# Side-chain swaps in a minibinder against a bacterial ATP-binding protein

The binder covers an exposed β-strand edge of a bacterial ATP-binding protein, together with the helix beside it and part of the C-terminal tail. In the starting design, strand 4 of the 93-residue binder pairs with that edge, while helix 1 and strand 3 reach the surrounding surface.

Target sequence: MTTKKSSTKTDSSCEVRISISDLSREVELEVALSKSDVLALVNSAINSGSALILDDVKGRQVIIPAAKIAFVEIGDPTARKVGFGSL

Starting binder sequence: GPYKYTLRIEYYREKNGEPEVEVIDLRLTDEEYERLRRFMRLARRRVAKRPAGPKKYRIVIEVGDDPEISQLILFLTEEEAEEMLREILEALQ

Here is the predicted structure of the unmutated complex.
Amino acid sequence: MTTKKSSTKTDSSCEVRISISDLSREVELEVALSKSDVLALVNSAINSGSALILDDVKGRQVIIPAAKIAFVEIGDPTARKVGFGSL
Amino acid sequence: GPYKYTLRIEYYREKNGEPEVEVIDLRLTDEEYERLRRFMRLARRRVAKRPAGPKKYRIVIEVGDDPEISQLILFLTEEEAEEMLREILEALQ
Repeated sequence: MTTKKSSTKTDSSCEVRISISDLSREVELEVALSKSDVLALVNSAINSGSALILDDVKGRQVIIPAAKIAFVEIGDPTARKVGFGSL
Repeated sequence: GPYKYTLRIEYYREKNGEPEVEVIDLRLTDEEYERLRRFMRLARRRVAKRPAGPKKYRIVIEVGDDPEISQLILFLTEEEAEEMLREILEALQ
């Protein structure tokens, strides 16, 4: 992604849920990236066989080896009915 | 109109060393969308229970009512991906 974006009026954040193979738990975090930016990072990690690295809005970094990822869901940070993670 | 939701499915695979993607674009009624949501909740649980390992196939599912789009990326073996794509399409019927 080569887009330089410094928007002060639009919230460029999203919620990311990552399911890790062999575990019964998901990693959930909010990141200060657009949904398209997160998708690009996920695709890059998978294509290169490297780790997915995400920084949450509270300053924690999450590092997950690509081979350990079962699925990733990317959505809005509010509790909306769009998507598949919550019913 | 009765087709409020958009659905885009991108099926990524590697065949004979070459990348290949198939794209399916659909519009869904509220009922079709709810069927997809119910199916995908169960399918996510199934996928999450599979062992870790190299998963060469991806299915990217984008669904929503613009601008509220949710994206789900499933990482699967070849057999899992073929079955999953078939099941997704059947859930919409």

All structures here are computed models, and the binding outcomes are predicted from them, not measured. Each step applies one or more swaps to the parent, the best design up to that point.

## 1. R50P, R58F and L72V

With R50P, R58F and L72V, the binder is predicted to hold the target less avidly. In the parent, R58 lies against target I46 and hydrogen-bonds to N47, L72 rests among target F71, E73 and F84, and loop residue R50 only grazes the target. The variant cannot be placed reliably. A lost hydrogen bond or the shorter valine could be responsible, but the effects are not separable. The starting design remains the parent.

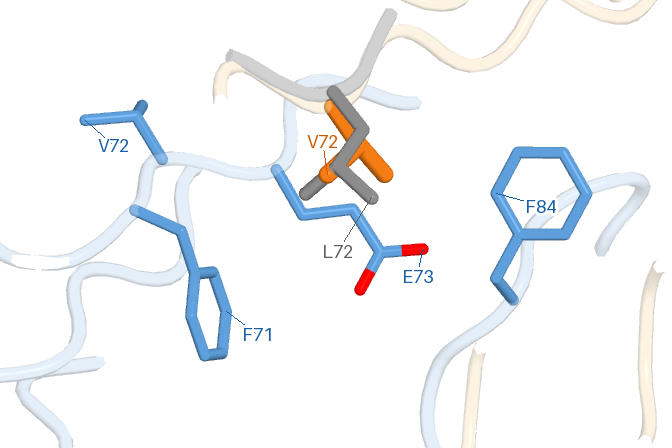
L72V beside target F71, V72, E73 and F84, with the old side chain gray, the new one orange and target residues blue. The close-ups each come from a single predicted structure, whose polar contacts are dashed; the text counts only contacts that most of the models share.

## 2. R44S

The R44S mutant is classified as affinity-enhancing in the prediction. On binder helix 1, R44 forms salt bridges with target E26 and E73 and contacts F71 and F84; serine keeps only F71. Elsewhere, binder Y5 gains target V82 and binder R58 bonds to target N43, while contacts from binder V47, I69 and I73 to target A70, K35 and V42, respectively, lapse. This exchange does not readily explain the gain. R44S is carried forward.

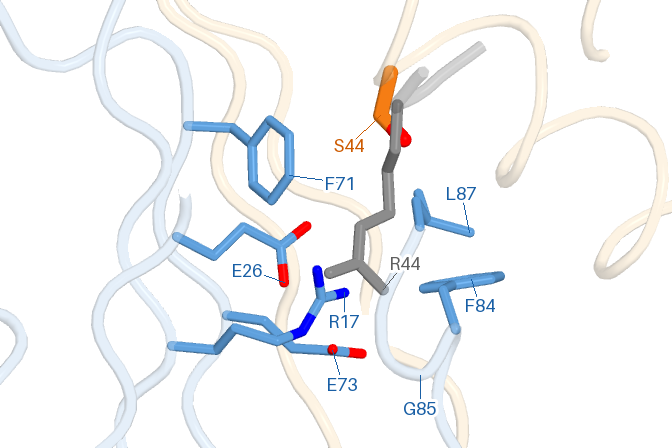
R44S with target residues including E26, F71, E73 and F84.

## 3. P67Q and E68P

Owing to P67Q and E68P, the modelled complex weakens. Binder position 67 makes no lasting contact in either form. E68, on strand 4, touches target D76 and K81 and bonds to the K81 backbone. P68 and its binder neighbour I69 instead make backbone hydrogen bonds to target K35, and binder Y5 leaves target V82. A looser hold on the tail may outweigh the new bonds. Neither swap is kept.

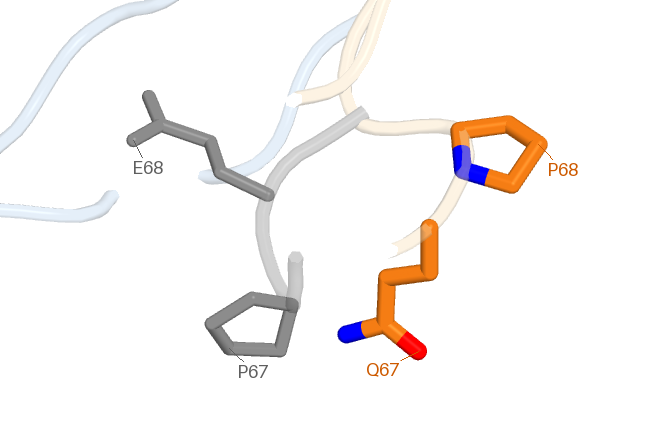
E68P and P67Q, with the old binder laid onto the new pose and no target residue near enough to draw.

## 4. A48S and V63L

The predicted affinity class for A48S with V63L is severely compromised. A48, on binder helix 1, shares a backbone hydrogen bond with target D22, and V63, on strand 3, meets target V82 and F84. Both replacements are larger and might crowd these sites, although the variant has no dependable pose in which to check. The parent stands.

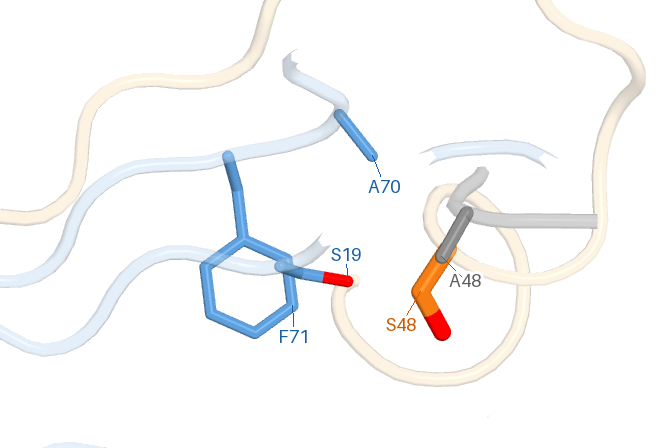
A48S near target S19, A70 and F71.

## 5. A48N, K55T and L74V

With A48N, K55T and L74V, the binder is expected to bind far less avidly. Besides altering A48, this step shortens binder K55, which reaches from a loop to the backbone of target A67 and I69, and binder L74, which leans on target F71. Threonine probably cannot span the distance that lysine does, but the variant's placement is uncertain and no single swap can be blamed. All are dropped.

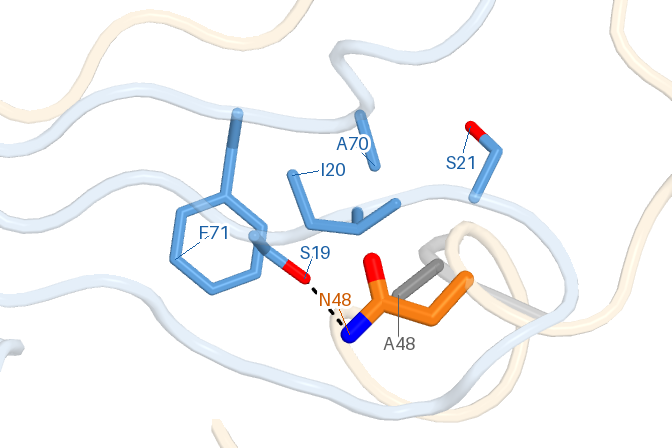
A48N near target S19, I20, S21, A70 and F71.

## 6. S44A, L72K and F75Y

The mutant carrying S44A, L72K and F75Y is computed to be strongly affinity-reducing. All three parent residues touch target F71. Binder L72 also meets target E73 and F84, while binder F75 covers target I46 and I69 and pairs with the A70 backbone. No credible complex emerges for the variant. Adding a charge and a hydroxyl to largely nonpolar sites is a plausible cost, and the parent is retained.

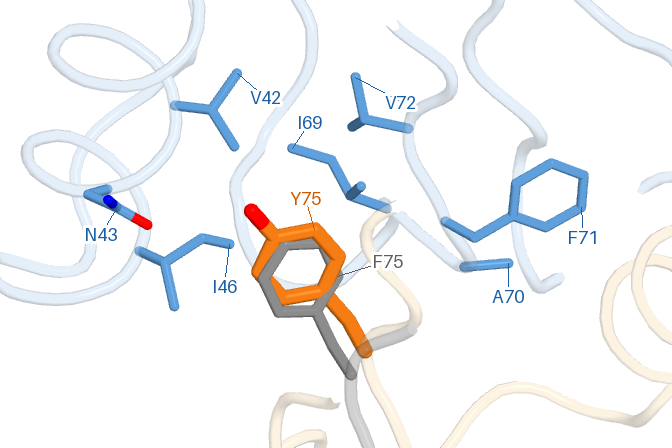
F75Y among target V42, N43, I46 and I69 to V72.

## 7. D65S, I69N and I73K

Owing to D65S, I69N and I73K, the complex is predicted to weaken sharply. Binder D65 and I69 only skim the target. Binder I73, however, pairs with the backbone of target V72 and sets its side chain among L39, V72 and I74. Burying a lysine there is the likeliest problem, an inference limited by the accompanying swaps and the lack of a reliable pose. The parent is unchanged.

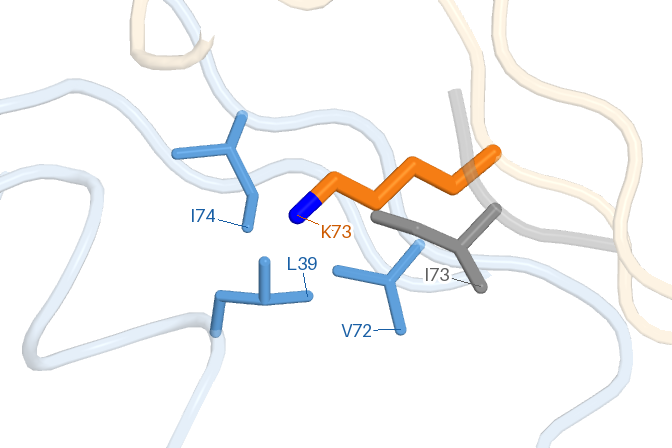
I73K with target L39, V72 and I74, the variant laid onto the parent's pose.

## 8. D65N

For D65N, the computed affinity class is compromised. The aspartate on binder strand 3 brushes target V82, whereas asparagine makes no persistent contact, and binder E68 loses its packing against target K81. The negative charge may help near the basic R80 and K81 of the target's tail, though no salt bridge from D65 is seen. D65 stays.

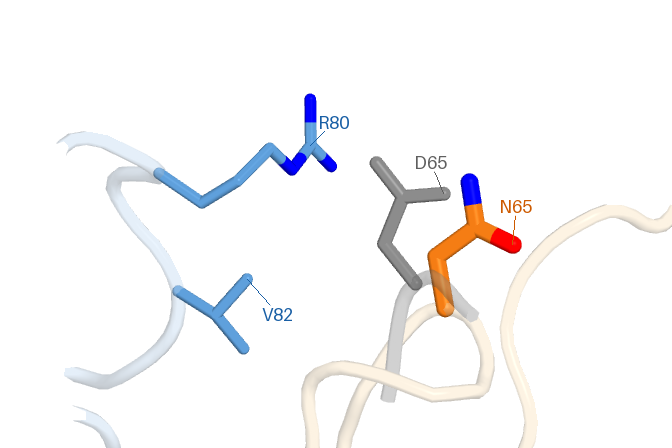
D65N beside target R80 and V82.

## 9. Q71I

With Q71I, the binder is predicted to bind far more avidly. Q71, on binder strand 4, contributes only a backbone hydrogen bond to target I74. Isoleucine keeps that bond and adds side-chain packing against target K35, L39 and I74. Its β-branched, nonpolar side chain suits a strand and appears to fill the space between the target's helix and edge strand.

Binder V47 and A48 also gain contact with target A70 and F71, respectively, and the backbone of binder I69 bonds to target K35. Binder Y5, Y33 and L36 lose contacts with the tail, which suggests that these are dispensable here. Q71I joins R44S in the parent.

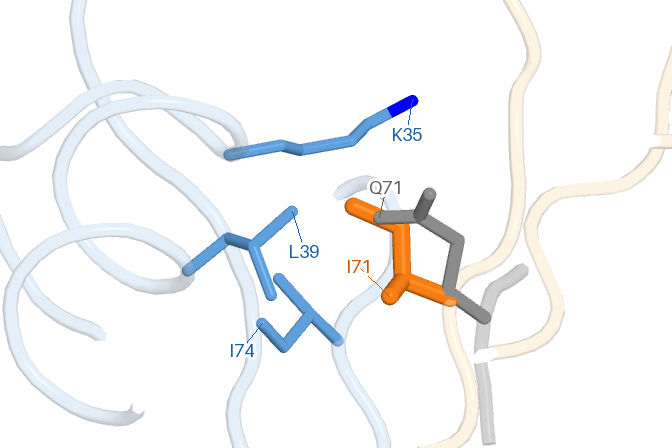
Q71I with target K35, L39 and I74.

## 10. V47Y and L74Y

The V47Y and L74Y mutant is modelled as strongly affinity-reducing. Binder V47 sits against target A70, and binder L74 lies at the fringe of target A70 and F71. Two aromatic rings may be too bulky for this shared space, but the variant yields no trustworthy geometry to confirm a clash. Both swaps are discarded.

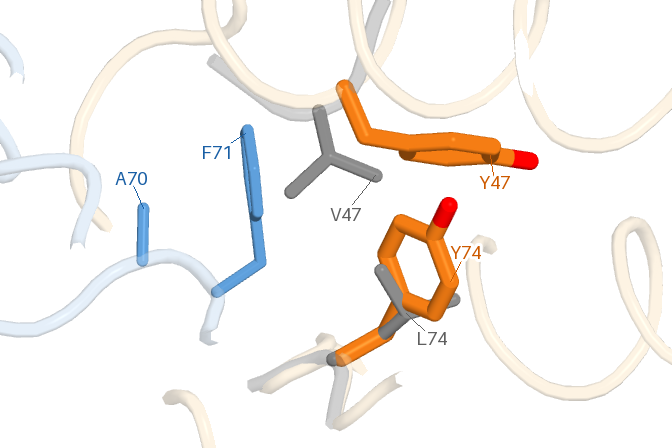
L74Y and V47Y near target A70 and F71.

## 11. E68S and F75Q

Owing to E68S and F75Q, the predicted complex strengthens. In this parent, E68 makes only glancing contact with target K35 and D76. Serine hydrogen-bonds to D76 and removes a negative charge from its vicinity. At the other end of binder strand 4, Q75 gives up the ring's packing against target I69, A70 and F71, but keeps the I46 contact and the backbone pairing with A70. It also hydrogen-bonds to the backbone of target A66 and I69. Either set of polar contacts could account for the gain, and both swaps enter the parent.

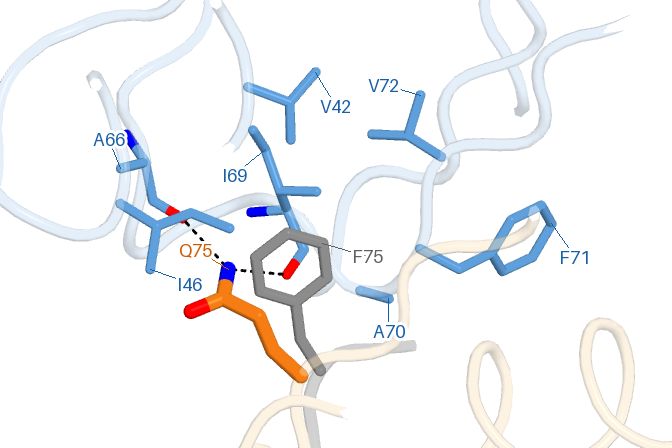
F75Q among target V42, I46, A66 and I69 to V72.

## 12. S68R

The expected affinity class for S68R is essentially unaltered. Arginine loses the serine's hydrogen bond to target D76 and only brushes K35 and D76, forming no salt bridge. The bond therefore seems to matter little, which hints, without proof, that F75Q contributes more to step 11. The parent keeps S68.

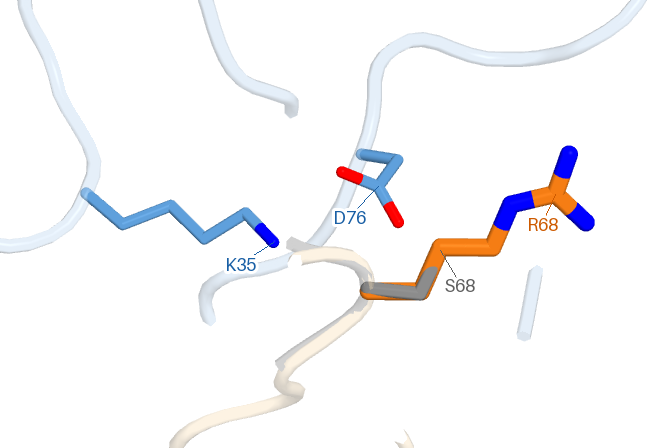
S68R beside target K35 and D76.

## 13. I71L

With I71L, the modelled binder binds less avidly. Leucine retains target L39 and I74 and the backbone bond, but loses K35. The pose shifts: binder M40, V63 and L72 gain target F84, while binder V47 leaves target A70. Because the two side chains are isomers, shape and strand preference probably matter here beyond hydrophobicity alone. I71 is retained.

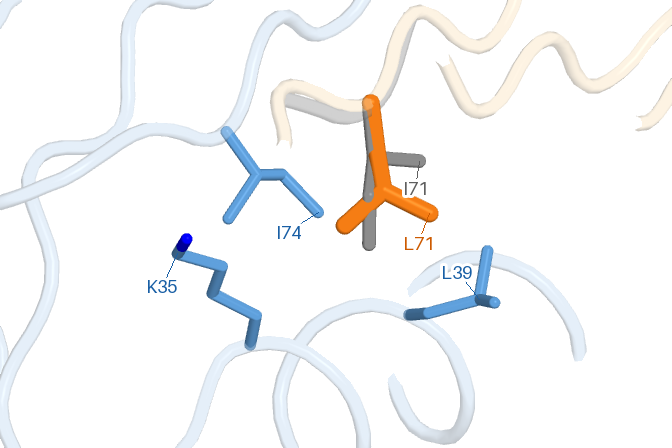
I71L with target K35, L39 and I74.

## 14. R38S, R58F and L74Q

The prediction classifies the R38S, R58F and L74Q mutant as strongly affinity-reducing. Binder R38 has no regular partner on the target, and L74 is marginal. Binder R58 hydrogen-bonds to target N43 and N47 and lies along I46. Phenylalanine cannot make those bonds, and as in step 1, the variant has no well-defined pose. R58F is thus a suspect, though other swaps accompany it both times. The parent stands.

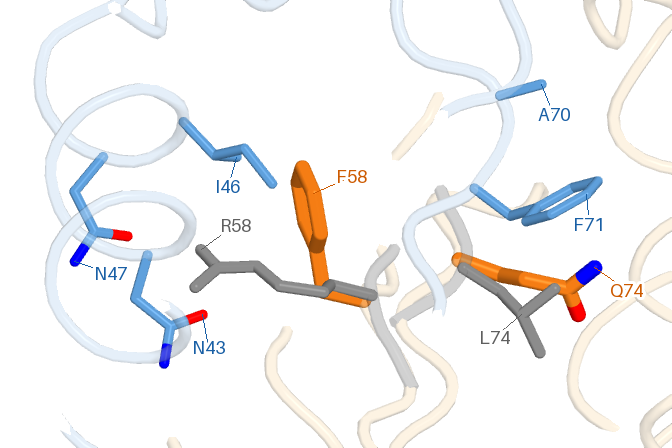
R58F and L74Q with target N43, I46, N47, A70 and F71, the variant laid onto the parent's pose.

## 15. I71Y and Q75F

Owing to I71Y and Q75F, the computed complex weakens. Tyrosine meets the same target residues as isoleucine. The restored F75 contacts target V42, I46 and I69 but forfeits the hydrogen bonds to A66 and I69. The binder shifts and regains tail contacts, while its R58, V60 and I73 lose packing against target I46, L39 and V42, respectively. The larger rings may lever it away from the target's helix. Neither swap is adopted.

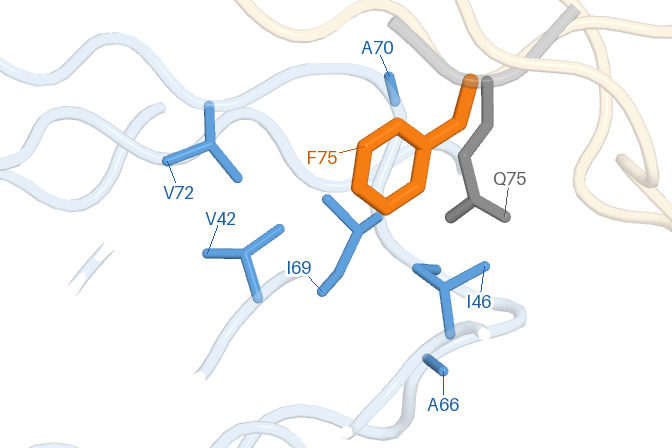
Q75F among target V42, I46, A66, I69, A70 and V72.

## 16. S44R, I88L and A91V

The predicted affinity class for S44R, I88L and A91V is improved. The restored R44 keeps contact with target F71 and adds packing and a salt bridge with E73, despite the like charge of target R17 nearby. Positions 88 and 91, on binder helix 2, make no sustained target contact before or after. The salt bridge may help, but serine is preferred in step 2, so either the altered interface now suits arginine or the helix 2 swaps act indirectly. All three are kept.

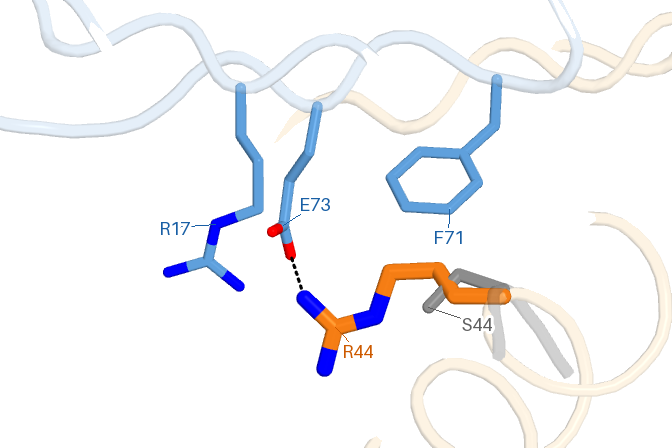
S44R with target R17, F71 and E73.

## The resulting design and what the target favors

The design from step 16 is the best overall, with a confidently modelled interface and far better predicted binding than the start. Its net changes are E68S, Q71I, F75Q, I88L and A91V.

Final binder sequence: GPYKYTLRIEYYREKNGEPEVEVIDLRLTDEEYERLRRFMRLARRRVAKRPAGPKKYRIVIEVGDDPSISILILQLTEEEAEEMLRELLEVLQ

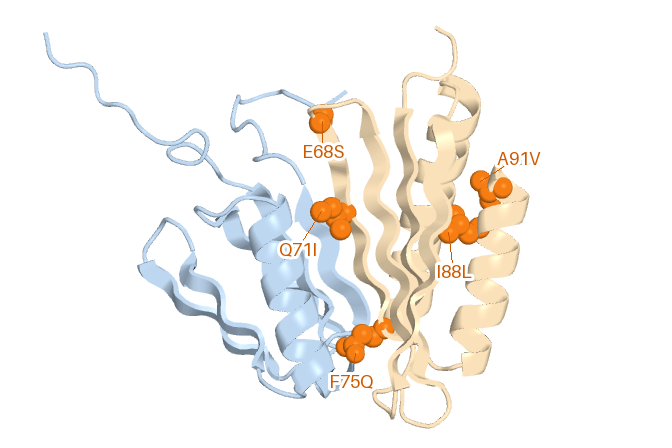
The final complex, with the target pale blue, the binder pale orange and side chains that differ from the start as orange spheres.

The predictions favor a binder strand whose positions 71, 73 and 75 pair with the backbone of target I74, V72 and A70. The clearest preference is for isoleucine at binder position 71, against target K35, L39 and I74, where it outperforms both glutamine and leucine. Nonpolar binder V60 and I73 extend this patch over target L39, while binder L72 and V47 cover target F71 and A70, respectively.

Around this core, the favored designs use polar side chains: glutamine at 75 for the backbone of target A66 and I69, and arginine at 58 for target N43 and N47. Binder position 68 accepts serine or arginine, position 65 prefers aspartate to asparagine, and the value of arginine at 44 may depend on context.

The predictions disfavor designs with lysine at binder positions 72 or 73, phenylalanine at 58, or added bulk at 47, 48 and 74, although this evidence comes from combined swaps. Extra contact with the target's tail does not appear to compensate for a poorer fit against its helix and edge strand.